Scientist: The target is a winged helix-turn-helix domain-containing protein from Pseudomonadota: MGNSKQSKCYNISLTAQRSRILSWLSEGKTLTTFQARNKLEIMHPSGRVLELRQRGWNIKTDWTTELSPEGVAHRVAKYFLAGGRNDA

The starting antibody Fv is: VH: QVQLVESGGGSVQPGRSLRLSCEASGFTLSSYSMHWVRQPPGKGLEWVSSINPSGSSTAYADSVKGRFTISRDNARNSLYLQMNSLRLEDTAFYYCAKSLEPTRRFAILIEYWGQGTLVTVSS VL: QSVLTQPPSASGTPGQRVTISCSGSSSISDGNNRYWYQQLPGTAPKLLIYRNSERPSGVPDRFSGSRSGTSASLAISGLRSEDEADYYCAAVDFSRNIALVFGTGTKVTVL

In silico complex, binder last:
Amino acid sequence: MGNSKQSKCYNISLTAQRSRILSWLSEGKTLTTFQARNKLEIMHPSGRVLELRQRGWNIKTDWTTELSPEGVAHRVAKYFLAGGRNDA
Amino acid sequence: QVQLVESGGGSVQPGRSLRLSCEASGFTLSSYSMHWVRQPPGKGLEWVSSINPSGSSTAYADSVKGRFTISRDNARNSLYLQMNSLRLEDTAFYYCAKSLEPTRRFAILIEYWGQGTLVTVSS
Amino acid sequence: QSVLTQPPSASGTPGQRVTISCSGSSSISDGNNRYWYQQLPGTAPKLLIYRNSERPSGVPDRFSGSRSGTSASLAISGLRSEDEADYYCAAVDFSRNIALVFGTGTKVTVL
């Protein structure tokens, strides 16, 4: 729970999780797996991104290297919105 | 300082066209998404259109889709709204606006607004 | 349409606290960020609150925003005569494509 000190209450529904991702990305930002878990309380962000892609959202993945707290390098997904919906 | 100056408003009959311009200064236009928002006199705000920094991606409200076209000319620091097939309900003040943070990507958050230009559609 | 509904008016005397609600319709998820704009009479709107509760530089801390579920609230503490304005919430509607939606607006009157 990355935001427990602010007494935030996140809806755990899949619809709310997908909306949190879209809201983040629509502000011109990129989203890593770490940010999705800690800022948006989404435990399985790759699944939510897959669902959004299936619904026509043009979300791309770039891979980046980040250090774990122990200092070990890992490849992590970095999502971004490449355009609007592809259904038009 | 940031300035957005709209022009091109006026009175026209239904079915006609107008082109609005917005001249930007005090910031690097090519780093920001840009927007048009309208407000009928005495009424609330209605988002019209947005365009990403390069001009490659646009978004429109359903009420104007197919009739209005947003475009930009970054070399001239200008934003445009081509308004075709105008209707009575298009009567409004039209505001040019810029996003809050620089990014190459589409950004919907509006920070700074111009003072608007009035478009009146009447018979 | 009224995707984001606000009371049409609110009022208070100087020094009071005024709150303005913003209720989202079914097309607005509780995951969507809320933004607030102030429009002083005869002027263009000004960004007051972004990302539910963040204040831009230059906005006094007596303005605060919050969100609970599909509803959001703007509070004005220590009401002043210069706060007499129209206030609009805004959010993105993702139900079909990206669309910015403004609330119905609230006129705040200082008595």

Nothing here is measured in a lab; the structures and the effect of each edit are computed predictions.

Scientist: Numbering sequentially along the heavy (H:) and light (L:) chains, and leaving target residues unprefixed, how does L:p.Ser29Thr affect affinity?

Colleague: Predicted affinity decreases. L:Ser29, in CDR-L1, hydrogen-bonds to Ser19 on a target helix. Threonine makes no steady contact, although the L:Asp30 backbone picks up Ser19. The extra methyl may keep the hydroxyl from lining up. We keep the starting design.

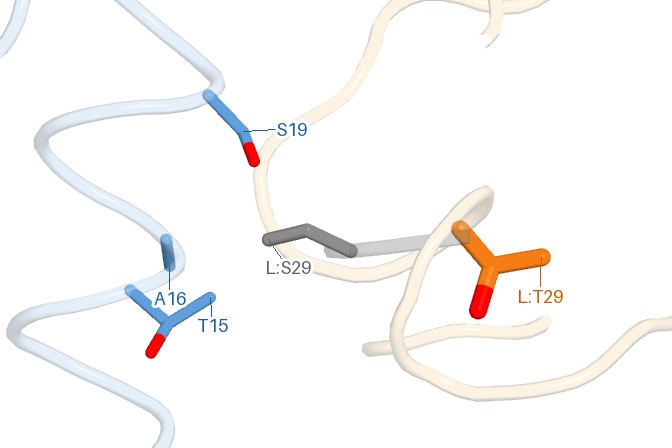
L:p.Ser29Thr near Thr15, Ala16 and Ser19, with the old side chain gray, the new one orange and target residues blue. Only one of the repeated predictions is pictured each time, with dashes for its possible hydrogen bonds; the text counts only contacts that most of the models share.

Scientist: Does H:p.Ile108Asn damage binding?

Colleague: It doesn't; predicted binding is stable. In CDR-H3, both residues pack against Ser26 and form a backbone-to-backbone hydrogen bond with it. That bond needs no particular side chain, which may explain the tolerance. The edit isn't kept.

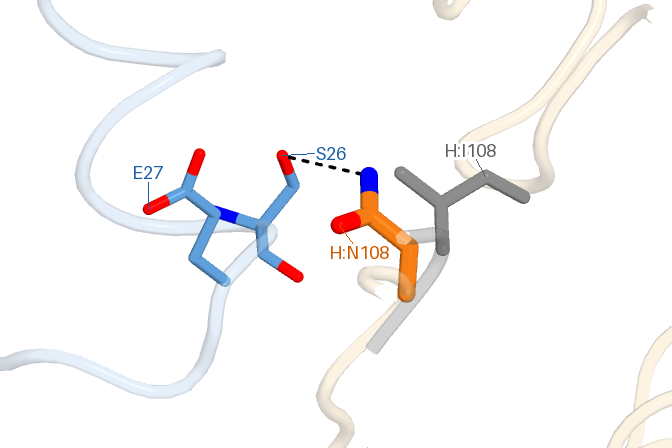
H:p.Ile108Asn near Ser26 and Glu27.

Scientist: Does H:p.Ile108Phe improve binding, or is it a liability?

Colleague: It improves predicted binding. The backbone bond to Ser26 stays, the packing there drops away, and H:Leu109 now rests against Glu27. Asparagine brought that same neighboring contact without benefit, so the contacts don't explain the gain. This becomes the best design so far.

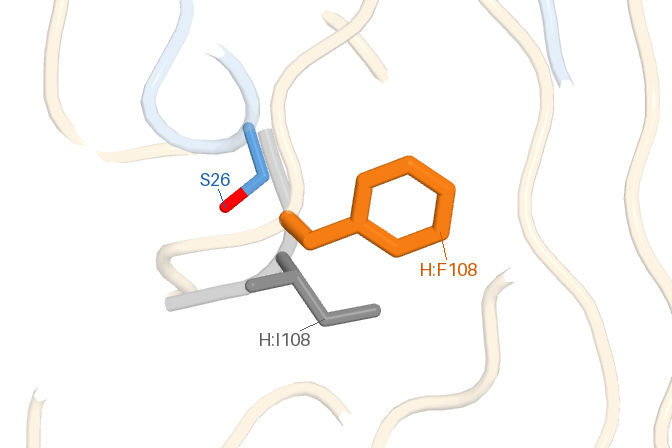
H:p.Ile108Phe beside Ser26.

Scientist: I'm thinking about L:p.Gly31Ala with L:p.Phe94Tyr. Worth it?

Colleague: Probably not; binding is predicted to fall sharply. The backbone of L:Gly31 bonds to Ser23, while L:Phe94 in CDR-L3 lies against Leu22, Ser23, Ser26 and Trp57. The edited binder can't be placed reliably, so its contacts are unknown. Alanine could restrict the loop, or tyrosine's hydroxyl could crowd a partly hydrophobic patch. Both are dropped.

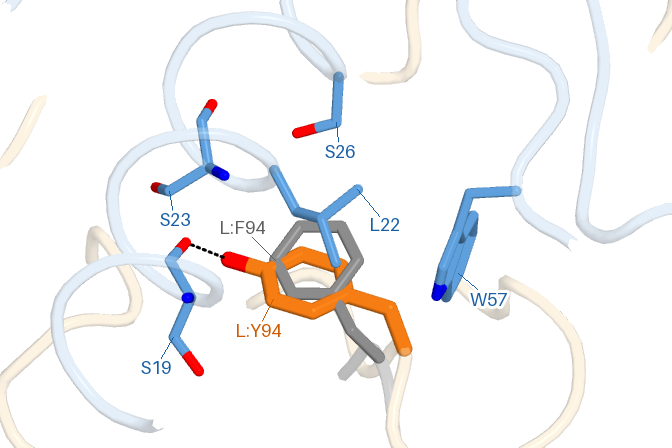
L:p.Phe94Tyr with Ser19, Leu22, Ser23, Ser26 and Trp57.

Scientist: Would the H:p.Phe106Gly variant be a stronger or weaker candidate?

Colleague: Much weaker, the prediction says. H:Phe106 in CDR-H3 only grazes Leu25, Ser26 and Gly28. Glycine makes a backbone bond with Gly28, but L:Asn97 stops packing against Arg85. Perhaps the loop needs a side chain here to hold its shape. Phenylalanine stays.

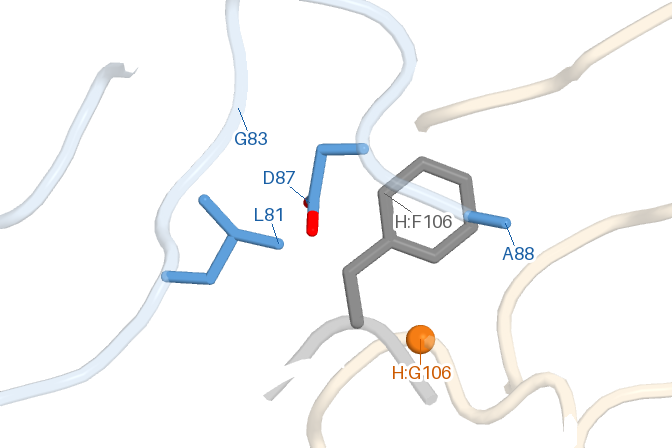
H:p.Phe106Gly with Leu81, Gly83, Asp87 and Ala88.

Scientist: Would you expect H:p.Ser57Phe with H:p.Phe106Ile to loosen the binder's hold?

Colleague: No, the modelled hold tightens. H:Ser57 in CDR-H2 hardly reaches Ala82 and Gly83, whereas phenylalanine covers Gly83 and Gly84, whose lack of side chains may let a ring lie close. H:Ile106 adds a backbone bond with Gly28 and packs against Leu81. This design can't divide the credit, and both edits are carried forward.

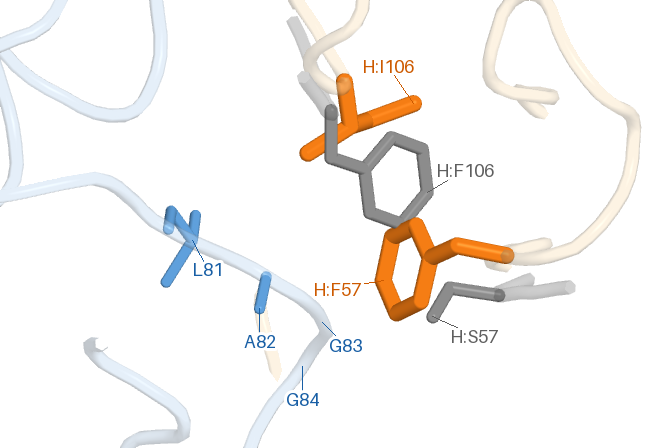
H:p.Phe106Ile and H:p.Ser57Phe with Leu81, Ala82, Gly83 and Gly84.

Scientist: How do L:p.Asp30Leu and L:p.Ile98Trp together affect affinity?

Colleague: Predicted affinity decreases. Leucine packs against Ala16, which aspartate only brushed, and tryptophan in CDR-L3 extends isoleucine's Trp57 contact to Leu81. But the backbone bonds from H:Ile106 to Gly28 and from L:Arg96 to Arg85 disappear. The added bulk may displace those loops, though I can't single out either edit. Neither is kept.

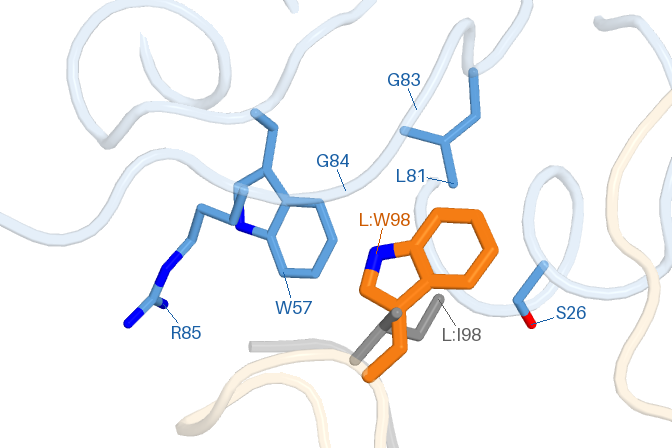
L:p.Ile98Trp near Ser26, Trp57, Leu81 and Arg85.

Scientist: Does H:p.Ala107His damage binding?

Colleague: It doesn't; predicted binding improves. Alanine in CDR-H3 simply packs against Glu27. Histidine packs against Glu27 and Gly28 and hydrogen-bonds to the Glu27 backbone, so a polar ring seems to suit the end of this helix. H:Arg104 also gains a salt bridge with Asp62, and H:Phe57 shifts from Gly84 toward Leu81 and Ala82. Despite lost contacts at H:Leu109 and L:Asn33, this is now the best design so far.

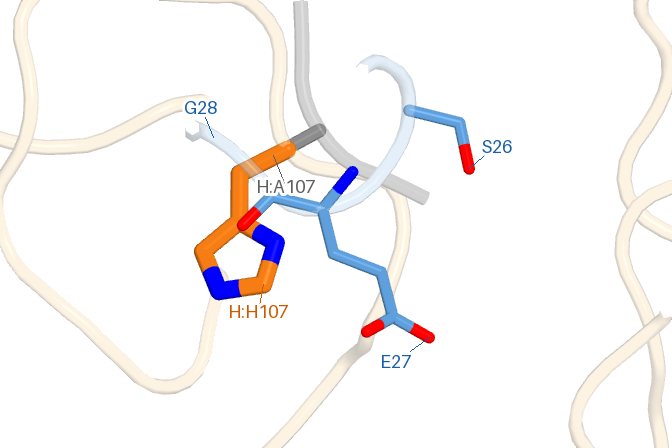
H:p.Ala107His with Ser26, Glu27 and Gly28.

Scientist: Is H:p.Arg105Leu an improvement or a liability?

Colleague: Neither; it's predicted to be neutral. This CDR-H3 arginine packs against Gly28, Thr30 and Phe80 and pairs with Asp62. Leucine loses the salt bridge but covers Gly28, Lys29 and Phe80. Packing may matter more than charge here, especially with H:Arg104 still reaching Asp62. Arginine stays.

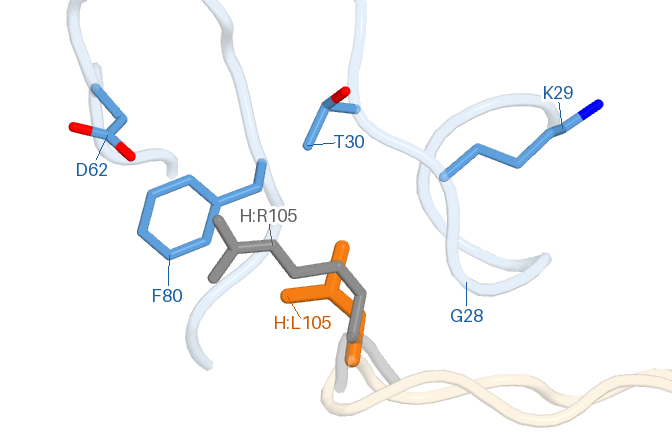
H:p.Arg105Leu with Gly28, Lys29, Thr30, Asp62 and Phe80.

Scientist: What about H:p.Phe57Gln? Worth it?

Colleague: Probably not; a large drop in binding is predicted. The ring covers Leu81, Ala82 and Gly83. Glutamine bonds to the Leu81 backbone but packs only against Ala82, while H:Arg105 loses its salt bridge and H:His107 leaves Gly28. A hydrogen bond apparently can't replace the broad nonpolar face, so we keep phenylalanine.

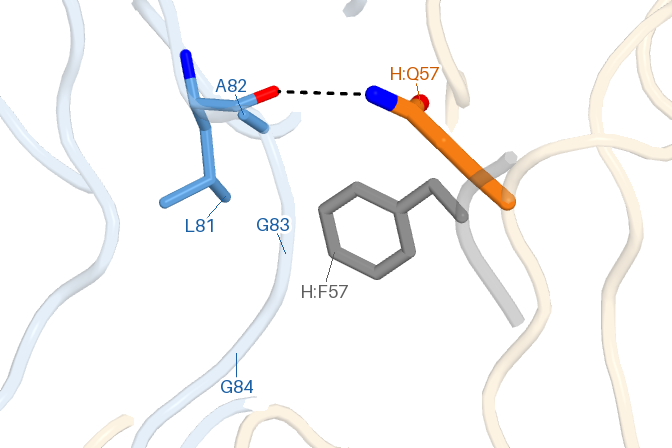
H:p.Phe57Gln with Leu81, Ala82, Gly83 and Gly84.

Scientist: Would L:p.Ser95Tyr make a stronger or weaker candidate?

Colleague: Neither; it's predicted to be equivalent. The backbone of L:Ser95 in CDR-L3 bonds to Arg85, which tyrosine only skims. Meanwhile L:Asp30 gains a bond to the Asn11 backbone and a salt bridge with Arg20, possibly offsetting the loss. The edit isn't kept.

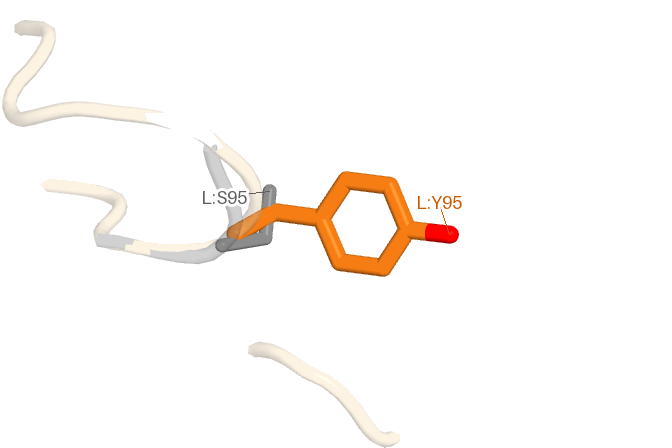
L:p.Ser95Tyr, with no target residue close enough to be drawn.

Scientist: Would you expect H:p.Phe57Leu to loosen the hold?

Colleague: Yes, the modelled hold loosens greatly. Leucine gives up the ring's packing on Leu81, Ala82 and Gly83, just brushing the last two. H:Arg104 and H:Arg105 both lose Asp62, and H:Glu101 comes close to the like-charged Glu27. Taken with glutamine, this suggests the site needs the ring's reach and flatness as well as hydrophobicity. Phenylalanine stays.

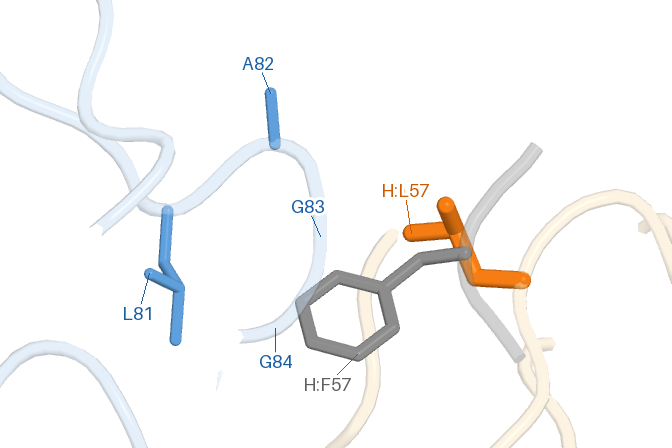
H:p.Phe57Leu with Leu81, Ala82, Gly83 and Gly84.

Scientist: What does the reversion H:p.Phe108Ile do to affinity?

Colleague: Predicted affinity decreases. In this setting both residues pack against Ser26 and keep the backbone bond. The differences lie elsewhere: H:Phe57 slips from Leu81 and Ala82 toward Gly84, and H:Arg104 loses Asp62. The ring at H:108 may help position the heavy chain's loops, and we keep it.

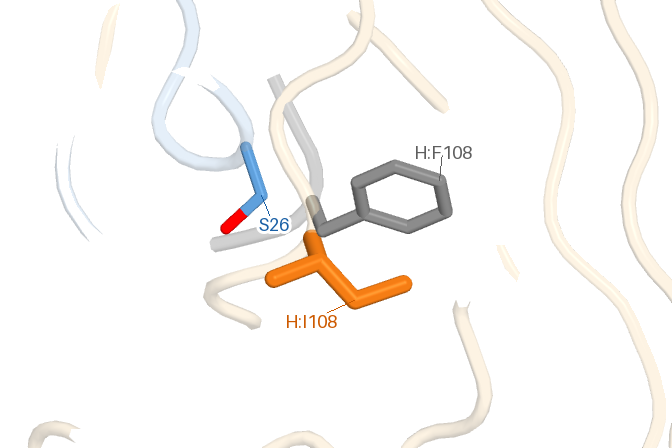
H:p.Phe108Ile beside Ser26.

Scientist: Does H:p.Ile106Thr damage binding?

Colleague: It does; predicted binding suffers badly. The backbone bond with Gly28 survives, but again H:Phe57 leaves Leu81 and Ala82, and H:Arg104 loses its salt bridge. Threonine branches like isoleucine but is smaller and polar, so nonpolar bulk probably matters here. The edit is dropped.

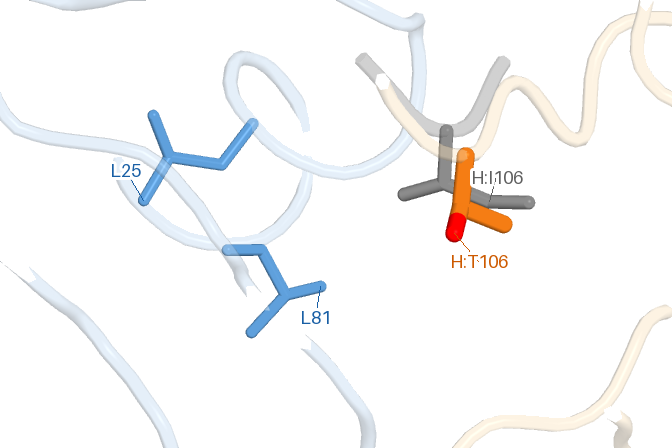
H:p.Ile106Thr near Leu25 and Leu81.

Scientist: Does H:p.Ile106Leu improve binding, or is it a liability?

Colleague: It's a predicted liability, though a milder one than threonine. The Gly28 bond again persists, while H:Arg104 loses Asp62 and H:Arg105 loses Thr30. Leucine matches isoleucine in size and hydrophobicity, so branching next to the backbone may also help set the loop. Isoleucine stays.

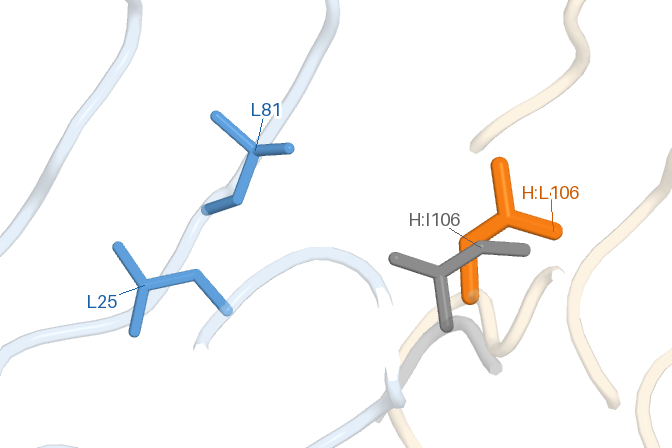
H:p.Ile106Leu near Leu25 and Leu81.

Scientist: I'm considering L:p.Gly31Lys with L:p.Tyr35Trp. Worth it?

Colleague: Probably not; predicted binding falls steeply. L:Gly31 bonds to Ser23 through its backbone, and L:Tyr35 both packs against and hydrogen-bonds to Glu27. Neither replacement keeps a steady contact. H:His107 also loses its bond to Glu27, and L:Arg51 its packing there. Tryptophan lacks the hydroxyl and lysine may not fit glycine's place, but their effects can't be separated. Both are dropped.

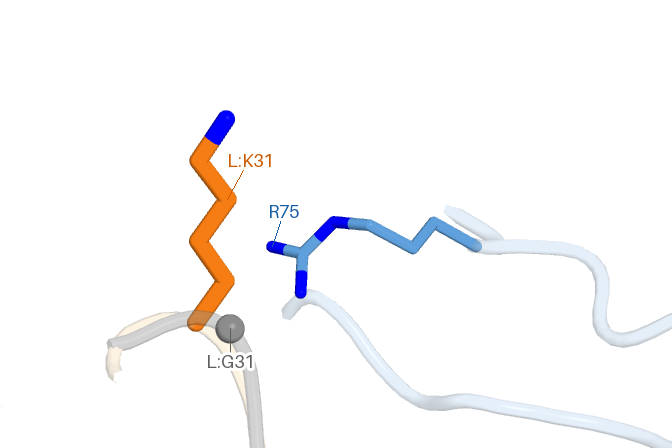
L:p.Gly31Lys near Arg75, with the old binder laid onto the new pose.

Scientist: Would L:p.Asp30Arg with L:p.Ser95Thr make a stronger or weaker candidate?

Colleague: Neither; the prediction is about the same. L:Asp30 grazes Ala16, and arginine merely grazes Ile12 instead. Threonine preserves serine's backbone bond to Arg85. Both side chains seem peripheral, and neither edit is kept.

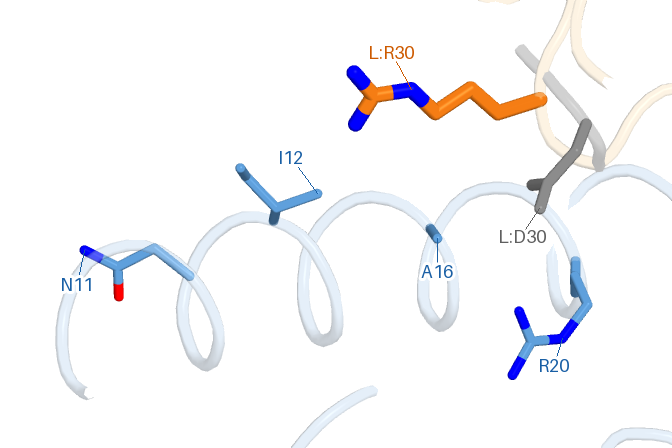
L:p.Asp30Arg with Asn11, Ile12, Ala16 and Arg20.

Scientist: Which design is best overall?

Colleague: The one carrying H:p.Ser57Phe, H:p.Phe106Ile, H:p.Ala107His and H:p.Ile108Phe. Its interface is confidently modelled, and it is predicted to bind far better than the starting design.

Its sequence is: VH: QVQLVESGGGSVQPGRSLRLSCEASGFTLSSYSMHWVRQPPGKGLEWVSSINPSGSFTAYADSVKGRFTISRDNARNSLYLQMNSLRLEDTAFYYCAKSLEPTRRIHFLIEYWGQGTLVTVSS VL: QSVLTQPPSASGTPGQRVTISCSGSSSISDGNNRYWYQQLPGTAPKLLIYRNSERPSGVPDRFSGSRSGTSASLAISGLRSEDEADYYCAAVDFSRNIALVFGTGTKVTVL

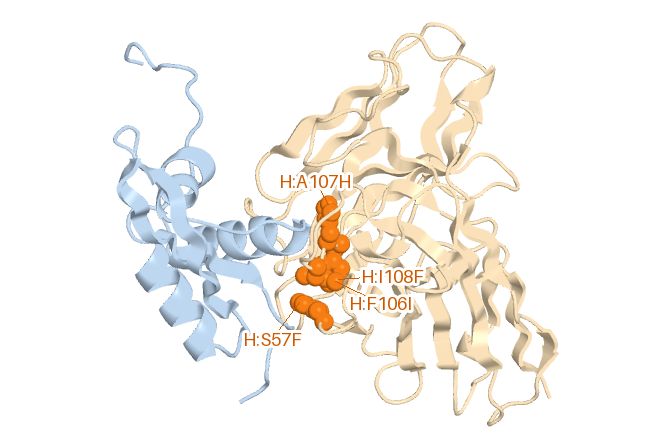
The final complex, with the target pale blue, the binder pale orange and side chains that differ from the start as orange spheres.

Scientist: So what does this target want from a binder?

Colleague: The predictions favor a CDR-H3 that hydrogen-bonds to the backbone from Ser26 to Gly28, with a branched nonpolar isoleucine at H:106, a polar histidine ring at H:107 and phenylalanine at H:108. They also favor an aromatic ring at H:57 over Leu81 to Gly83. H:Arg104 pairs with Asp62, while H:105 accepts arginine or leucine.

On the light chain, they favor serine at L:29 for Ser19. L:Asn33, L:Tyr35 and L:Arg51 supply polar partners for Glu27, L:Phe94 and L:Ile98 pack against Trp57, and the CDR-L3 backbone holds Arg85, though those roles aren't tested singly. L:30 and L:95 appear more tolerant.

The predictions disfavor glycine, threonine or leucine at H:106, and glutamine or leucine at H:57. They also disfavor the paired enlargements at L:31 with L:35 or L:94, and at L:30 with L:98, where extra packing comes with lost backbone hydrogen bonds.